Student: The target is a WbqC-like protein from Alphaproteobacteria. Its site consists mostly of loops, with some helix and strand residues.

Target sequence: MTGKLTIAVMQPYFFPHAGYFRLMAASDVFVVFDDVQFPRRGRVHRCEMTPGRWLTLPLAPLPFDAQIKDLRWADGARTALDKRLAAFGLPGQATTPAAERISRHLTGSLGDVTSFLENGLRLVADALELKANILRSSSLGVDPALRGQARIIGIVRALGGQRYINAAGGRHLYATENFQQAGIDLQFLVPYAGRFPHILPAFFGNNLADLRDDVRNTCQWGP

Starting minibinder, 65 residues: GEETAEERARLREIFRKHRAYLREQRRKYGPGGGEESVRELTADFLEQAKALFGNTDDQLRPFMN

In silico complex, binder last:
């Protein structure tokens, strides 16, 4: 047991692959990275339901440099999302309370986009019995001039974190020296090779116990 | 953000390392295997690259498929 306060920071994905939630399993605090530029071809506003078939959130047009926290729904977004959900047979037959709550989330009041994304992540985390404290980067009082790796280091330091854990895809993005100089232990999850690349279908397929085991059994990390 | 010759060279090296990492992961599955794992690795890489480096879409585009 390391005893190090462990922080993960990631953009809020719209119902990502199960491996994403390993960040919450492996950390004490999971920070929703809402004050960074929205990646237009990413996973913040869309999820893959089956290979090649995407469920995409109906967003308003946005400036090139819009941050995730500033995203807005398109006019008529409730109706547009209902049509997109229907194309995938959603809401499906909910066989668990967790699937019911996810169904109500997808079909209910939208609120603001970032809250919709965060609440989706919280519903999945609760269903998977993950205990990480979930916060937003924008709420931490980090110096607004910090960018890139410096902003991530600033977030970890603001929380008193001793370890930063990241997804495998980030393995080659970081200068290890910067984290060493800040006294932060930089670590990475192994690539996700589990059974649930598409988490929404998993919840409606009566797979909750297997999904919990999958996240726990695939959550290895190292330098 | 501003791109200098040094920043472009650094980004090219980062992308080269990521592509080598993808090749390593593909070897575990053989030809045509591991497609979803490789796509998720690249999706996570691109998300974080955007957060770290800002406007890198011209250099990120080859990895988005």
């Amino acid at each position: 047991m390391t005893g190090k306060l462990t922080i993960a920071v990631m953009q809020p994905y719209f119902f990502p692959h199960a491996g994403y939630f390993r960040l919450m399993a492996a950390s004490d605090v999971f920070v929703v990275f809402d004050d960074v530029q929205f990646p237009r071809r990413g996973r913040v506003h869309r999820c893959e339901m089956t290979p090649g078939r995407w469920l995409t959130l109906p967003l308003a047009p946005l400036p090139f440099d819009a941050q995730i926290k500033d995203l807005r729904w398109a006019d008529g977004a409730r109706t547009a999302l209902d049509k997109r959900l229907a194309a995938f047979g959603l809401p499906g037959q909910a066989t668990t309370p967790a699937a019911e709550r996810i169904s109500r989330h997808l079909t209910g009041s939208l609120g603001d986009v970032t809250s919709f994304l965060e609440n989706g992540l919280r519903l999945v985390a609760d269903a998977l019995e993950l205990k990480a404290n979930i916060l937003r980067s924008s709420s931490l009082g980090v110096d607004p001039a910090l960018r890139g790796q410096a902003r991530i280091i600033g977030i970890v330091r603001a929380l008193g974190g001793q370890r930063y854990i990241n997804a495998a895809g980030g393995r080659h993005l970081y200068a290890t020296e910067n984290f060493q100089q800040a006294g932060i232990d930089l670590q990475f999850l192994v690539p996700y090779a589990g059974r649930f690349p598409h988490i929404l279908p998993a919840f409606f397929g009566n797979n909750l116990a297997d999904l919990r085991d999958d996240v726990r059994n695939t959550c290895q990390w190292g330098p | 953000g501003e791109e200098t010759a040094e920043e472009r060279a650094r980004l090219r090296e980062i992308f080269r390392k990521h592509r080598a990492y993808l090749r390593e992961q593909r070897r575990k599955y053989g030809p045509g295997g591991g497609e979803e794992s490789v796509r998720e690795l690249t999706a996570d890489f691109l998300e974080q690259a955007k957060a770290l480096f800002g406007n890198t879409d011209d250099q990120l585009r080859p990895f988005m498929n």

Tutor: All structures and binding effects discussed here are computed predictions rather than laboratory measurements. Each variant is compared with the parent sequence, the best design so far. Replacements are in the binder, and the partners they touch belong to the target.

Student: Tyr21 in helix 1 rests against Arg171 and His172. Asp44 in helix 2 touches Met10 and Ala167 and hydrogen-bonds to Tyr13. Any binding benefit from Tyr21Met with Asp44Pro?

Tutor: None. The pair is a large predicted liability, and no reliable bound arrangement emerges. Proline probably disrupts the main binding helix, though losing the tyrosine ring may also matter.

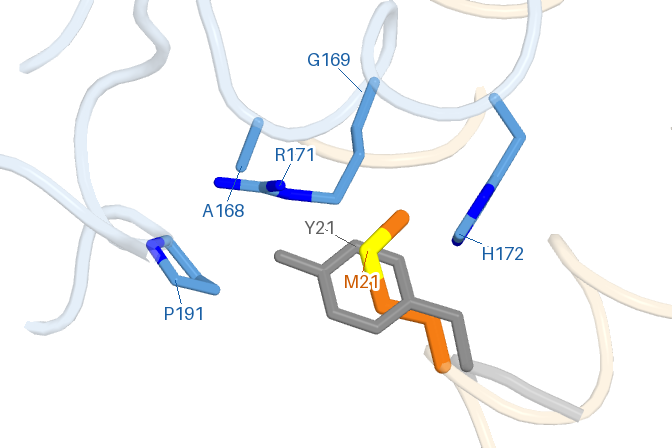
Tyr21Met near target Arg171 and His172, with the old side chain gray, the new one orange and target residues blue. Here and below, any dashes link polar atoms that lie close in one sampled model; the description keeps to bonds found in a majority of the models.

Student: Loop residue Glu3 has no steady partner, while Glu47 in helix 2 contacts Gln11, Tyr13, Pro39, Gly42 and Arg43. Does Glu3Leu with Glu47Gln make the association less stable?

Tutor: No, predicted association becomes more stable, and both replacements enter the parent sequence. Gln47 adds a hydrogen bond to Gln11 and packing against Gln11 and Arg43. Its amide may suit these loops, but its effect isn't isolated.

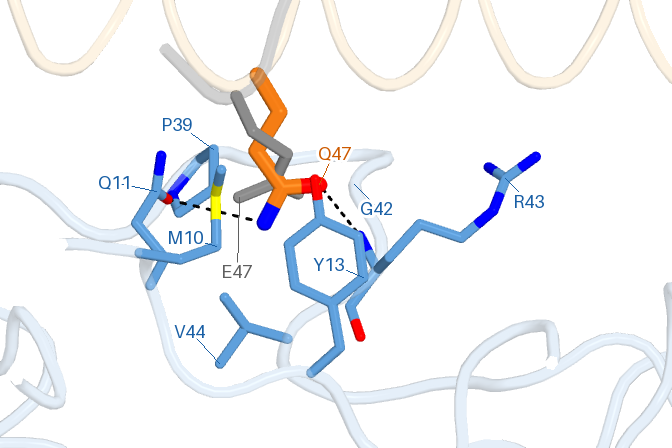
Glu47Gln among target Gln11, Tyr13 and Arg43.

Student: Phe53 in helix 2 grazes Leu173, and Arg61 in helix 3 sits near the similarly charged Arg41. What would you anticipate from Phe53Leu with Arg61His?

Tutor: Essentially no predicted change, so the parent sequence stays. Leu53 still grazes Leu173, and His61 has no steady partner. Perhaps that charge repulsion costs little.

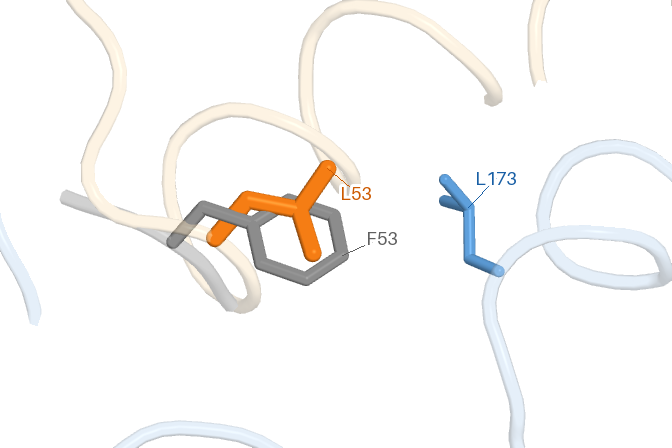
Phe53Leu beside target Leu173.

Student: Ser37 in helix 2 hydrogen-bonds to the Tyr192 backbone, and Gln47 holds those loop contacts. Does Ser37Ile with Gln47Glu strengthen binding?

Tutor: Yes, it strengthens predicted binding, and both carry forward. Ile37 lies against Pro191 and Ala193, while the restored Glu47 hydrogen-bonds to Tyr13 and forms a salt bridge with Arg43. Covering that nonpolar patch plausibly helps, though the credit is shared.

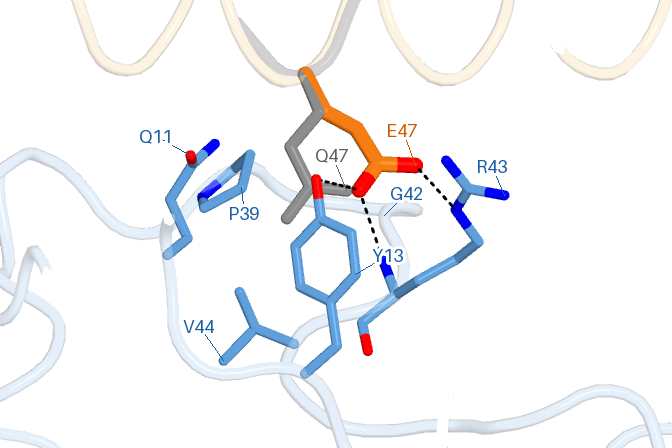
Gln47Glu near target Tyr13 and Arg43.

Student: Further along helix 2, Lys50 touches Pro39 and bonds to the Arg40 backbone, and Leu52 meets Gly148, Ile152 and Tyr174. Is the variant with Ile37Leu, Lys50Trp and Leu52Val predicted to bind better?

Tutor: No, predicted worse. Leu37 loses Ala193, Trp50 trades the Arg40 bond for contact with Gln37, and Val52 no longer reaches Ile152. Shape seems to matter as well as hydrophobicity.

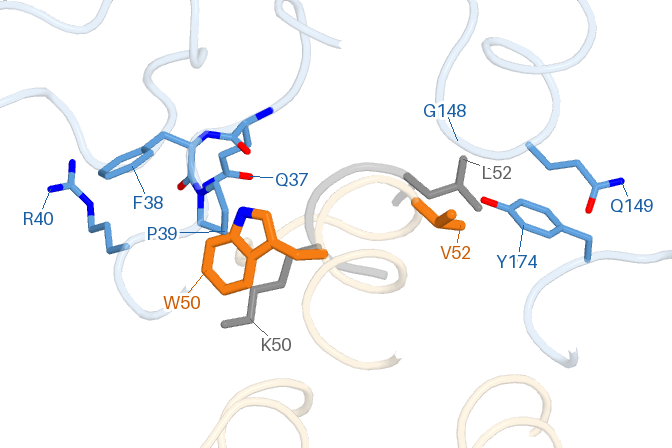
Leu52Val and Lys50Trp with target Gln37, Pro39, Gly148 and Tyr174.

Student: Tyr21 still rests on Arg171 and His172, Ile37 on Pro191 and Ala193, and Lys50 on Pro39. Any benefit from Tyr21Asn, Ile37Gln and Lys50Gln?

Tutor: None, they're a predicted liability. Asn21 keeps only His172, and the binder's Gln37 merely brushes Tyr192. Gln50 hydrogen-bonds to the target's Gln37, which apparently cannot repay the lost packing.

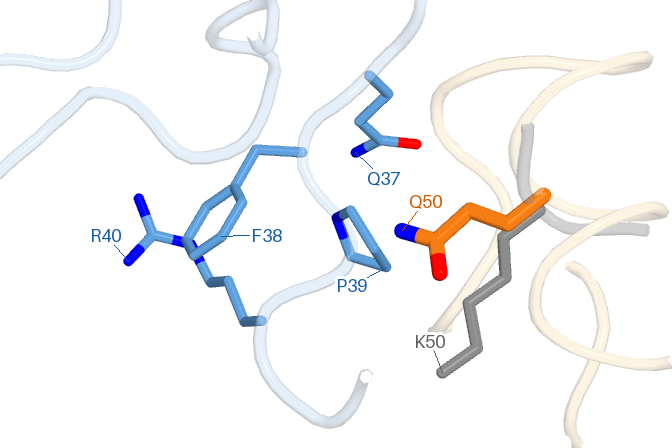
Lys50Gln beside target Gln37, Pro39 and Arg40.

Student: Glu47 pairs with Arg43, and its neighbor Gln48 touches Met10 and hydrogen-bonds to Asn166. Does Glu47Gln with Gln48Tyr make the association less stable?

Tutor: Yes, modelled association becomes less stable. Tyr48 keeps both partners and adds Leu173, but position 47 loses its salt bridge and binder Asp44 loses Gly169. The bulky ring may shift the helix.

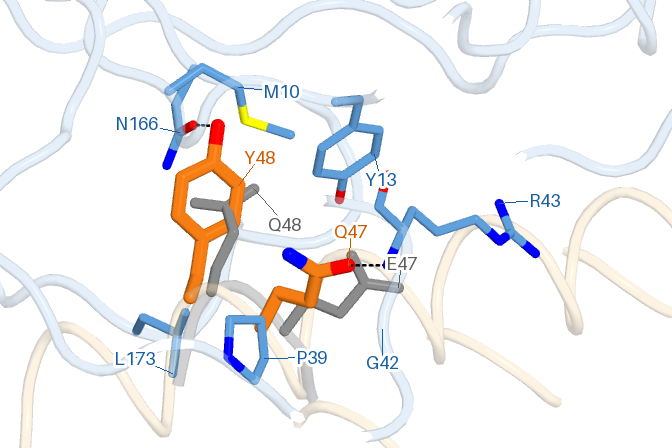
Gln48Tyr and Glu47Gln with target Met10, Arg43, Asn166 and Leu173.

Student: Ile37 covers Pro191 and Ala193, and Glu47 fits against Gly42 and Arg43. What would you anticipate from Ile37Ala with Glu47Asp?

Tutor: A predicted decline. Ala37 loses Pro191. Asp47 keeps the salt bridge but leans on Tyr13 instead of Gly42 and Arg43. Shorter side chains probably fill these sites less well.

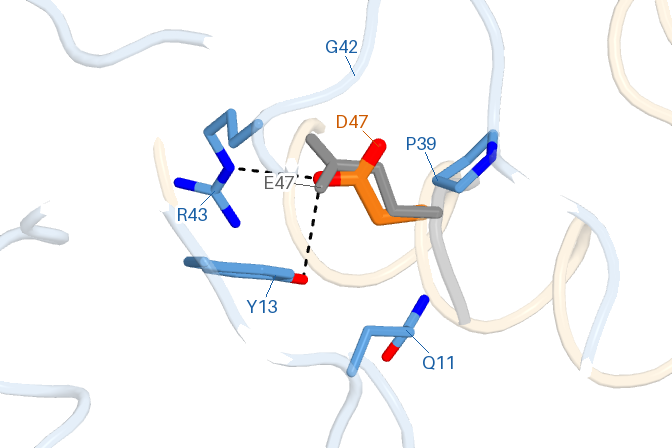
Glu47Asp near target Tyr13, Gly42 and Arg43.

Student: Tyr29 in helix 1 touches Ala193, and loop residue Asn55 bonds through its backbone to target Gln37. Does Tyr29Glu with Asn55His strengthen binding?

Tutor: No, predicted binding stays about the same, and neither is kept. Glu29 loses its contact, which suggests it is a minor one. His55 retains the backbone bond, which needs no particular side chain.

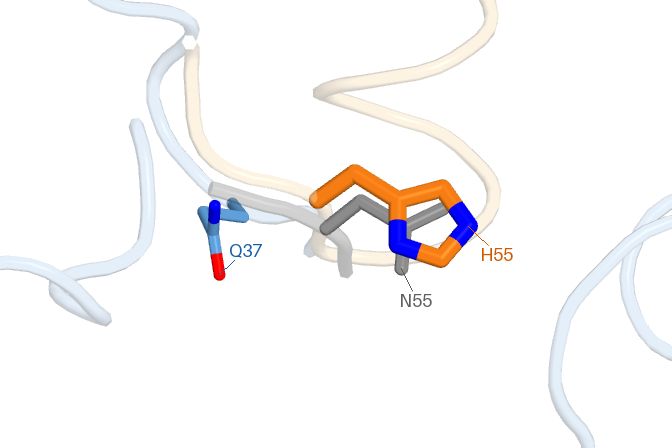
Asn55His beside target Gln37.

Student: Tyr21 meets Arg171 and His172, while Phe45 in helix 2 covers Gly169 and Leu173. Is the variant with Tyr21Phe and Phe45Arg the better binder?

Tutor: No, predicted far worse. Phe21 keeps both partners, but Arg45 loses Leu173. Putting a charge beside that nonpolar surface is the likelier cause.

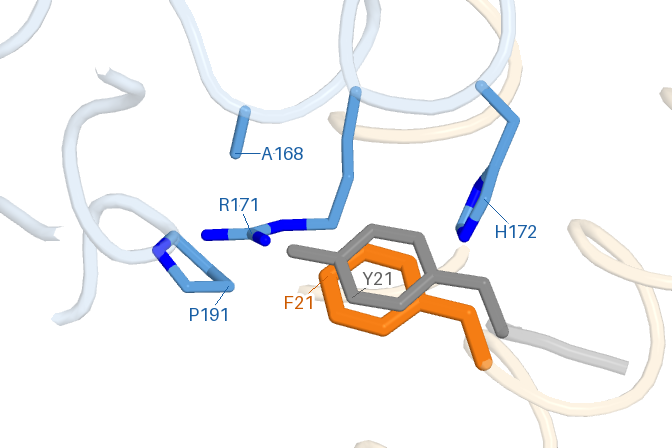
Tyr21Phe near target Arg171 and His172.

Student: In helix 1, Arg10 has no steady partner and Ile14 brushes His172 and Leu173. Asn55 has its backbone bond to target Gln37. Any benefit from Arg10Phe, Ile14Ala and Asn55Ala?

Tutor: Yes, a predicted benefit, and all three join the parent sequence. Phe10 settles on Leu173, while Ala14 and Ala55 only skim the target. Binder Glu7 gains a salt bridge with Arg147, Ala49 reaches Leu173, and Ala51 reaches Phe33. The new ring plausibly extends the nonpolar cover over Leu173, perhaps using room left by Ala14.

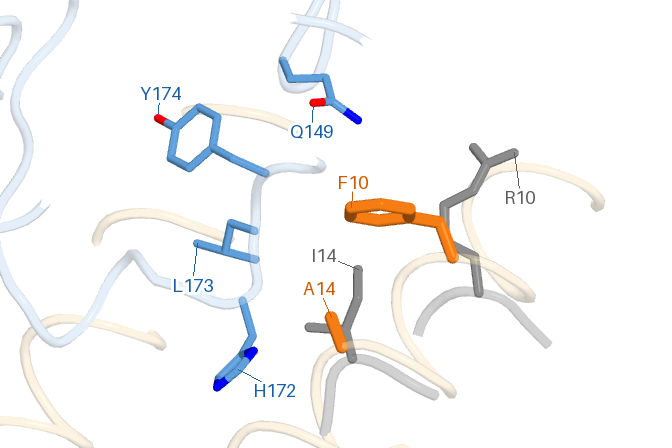
Arg10Phe and Ile14Ala near target His172 and Leu173.

Student: Leu3 grazes Arg147. Phe53 bonds to that arginine through its backbone and lies against Gly148. Does Leu3Asp with Phe53Gln make the association less stable?

Tutor: Yes, it is predicted to be far less stable. Asp3 has no steady partner, and Gln53 exchanges the old contacts for a hydrogen bond to the Leu173 backbone. Binder Glu47 also loses its salt bridge. Since leucine is tolerated at 53 in an earlier variant, nonpolar bulk may be what matters there.

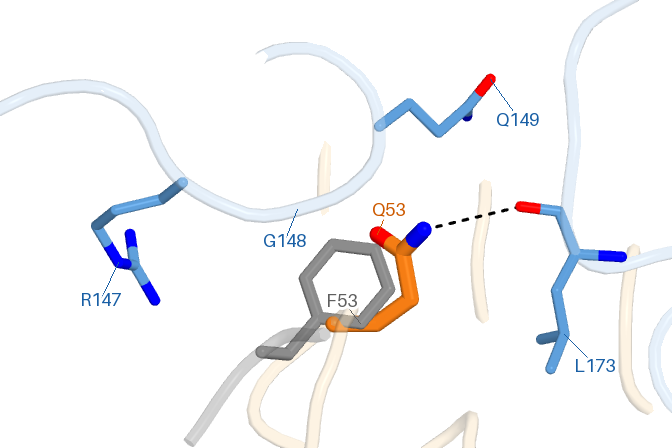
Phe53Gln among target Arg147, Gly148 and Leu173.

Student: Lys50 contacts Pro39 and Arg40, and Leu52 now nestles among Phe33, Gly148, Ile152 and Leu173. What would you anticipate from Lys50Phe with Leu52Trp?

Tutor: A decline in predicted binding. Phe50 lies along target Gln37, Phe38 and Pro39 without the Arg40 bond. Trp52 gains Val36 and Tyr174 but loses Leu173. Binder Asp44 and Glu47 lose hydrogen bonds too, so the large rings may displace the helix.

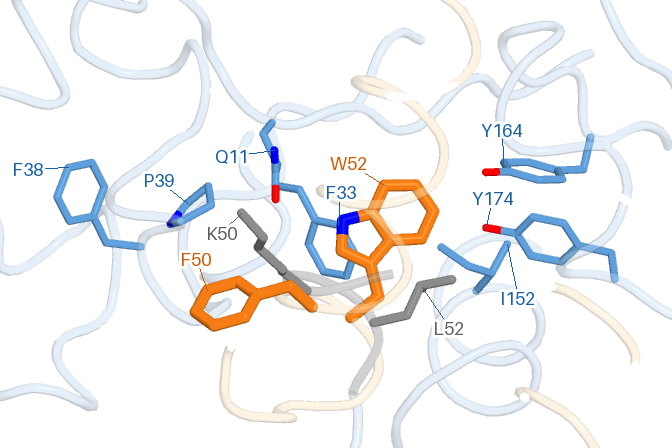
Leu52Trp and Lys50Phe with target Phe33, Pro39, Ile152 and Tyr174.

Student: Asp44 bonds to the Gly169 backbone, Gln48 contacts Met10 and Asn166, and Phe53 contacts Arg147 and Gly148. Do Asp44Ile, Gln48Tyr and Phe53Gln strengthen binding?

Tutor: No, predicted binding gets much weaker. Ile44 touches Tyr13 and Gly169 but lacks the hydrogen bond, and Gln53 only brushes Leu173. Tyr48 adds Gly170, Leu173 and Tyr174, which apparently fails to compensate. No single replacement can take the blame.

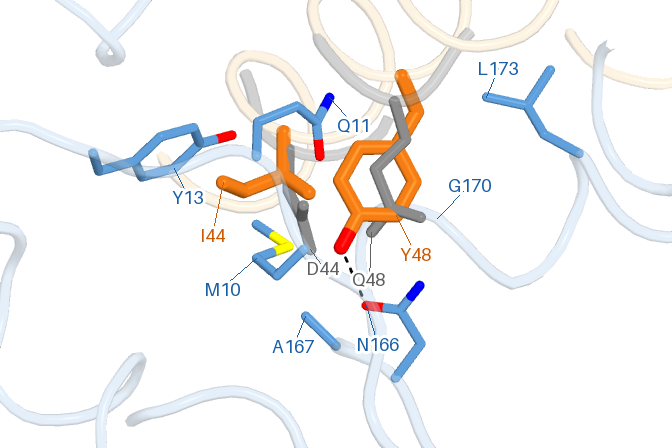
Gln48Tyr and Asp44Ile with target Met10, Tyr13, Asn166 and Leu173.

Student: Glu47 pairs with Arg43, Gln48 meets Met10 and Asn166, and the adjacent Ala49 touches Leu173. Is the variant with Glu47Gln, Gln48Thr and Ala49Arg the better binder?

Tutor: No, predicted worse. Gln47 gives up the salt bridge, Thr48 touches only Leu173, and Arg49 keeps that same leucine. Gln47 also appears in an improved variant, so I suspect the shorter Thr48 or the charged Arg49 more.

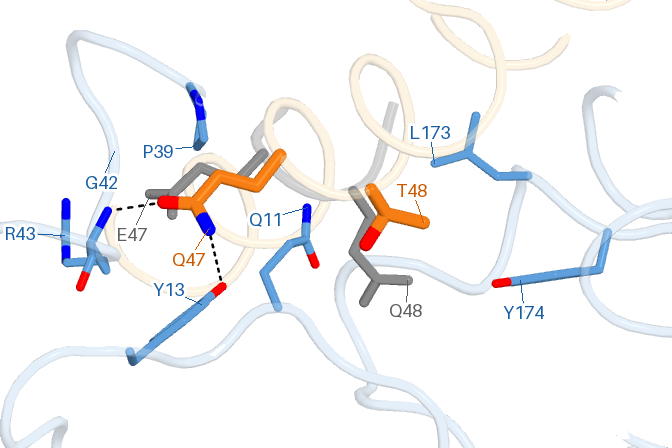
Glu47Gln and Gln48Thr near target Tyr13, Arg43 and Leu173.

Student: In helix 2, Gly33 has no steady partner, Glu40 bonds to His17 and pairs with Arg43, and Phe45 covers Gly169 and Leu173. Any benefit from Gly33Arg, Glu40Gln and Phe45Met?

Tutor: No predicted benefit, no harm, so the parent sequence stays. Arg33 bonds to the Ala193 backbone, Gln40 makes only glancing contacts, and Met45 keeps Leu173. Binder Asp44 picks up a salt bridge with Arg43, so gains and losses may cancel.

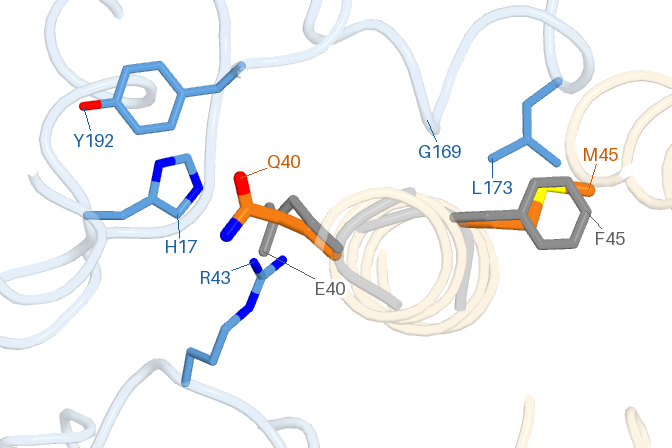
Glu40Gln and Phe45Met with target His17, Arg43, Gly169 and Leu173.

Student: Which design ranks best overall?

Tutor: The one carrying Glu3Leu, Arg10Phe, Ile14Ala, Ser37Ile and Asn55Ala. It is predicted to bind far better than the start, with a confidently modelled interface.

Its sequence: GELTAEERAFLREAFRKHRAYLREQRRKYGPGGGEEIVRELTADFLEQAKALFGATDDQLRPFMN

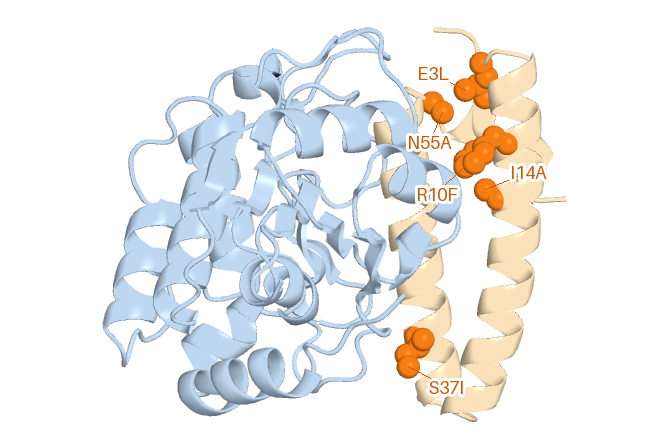
The whole final complex, with the target pale blue, the binder pale orange and side chains that differ from the start as orange spheres.

Student: What does this target want from a binder?

Tutor: The predictions favor an interface carried by helix 2 and supported by Phe10 and Tyr21 in helix 1, though the grouped replacements make each preference an inference. They favor nonpolar side chains at binder positions 10, 45 and 49 around target Leu173, isoleucine at 37 over Pro191 and Ala193, leucine at 52 against Ile152, and nonpolar bulk at 53.

Between those patches they favor polar side chains of the proper reach: binder Asp44 to Gly169, Glu47 or possibly glutamine to Arg43, Gln48 to Asn166, and Lys50 to the Arg40 backbone. They disfavor variants with proline in the binding helix, arginine at 45, glutamine at 53, shortened side chains at 37, 47, 48 or 52, or large rings at 48, 50 and 52, even where those rings add contacts.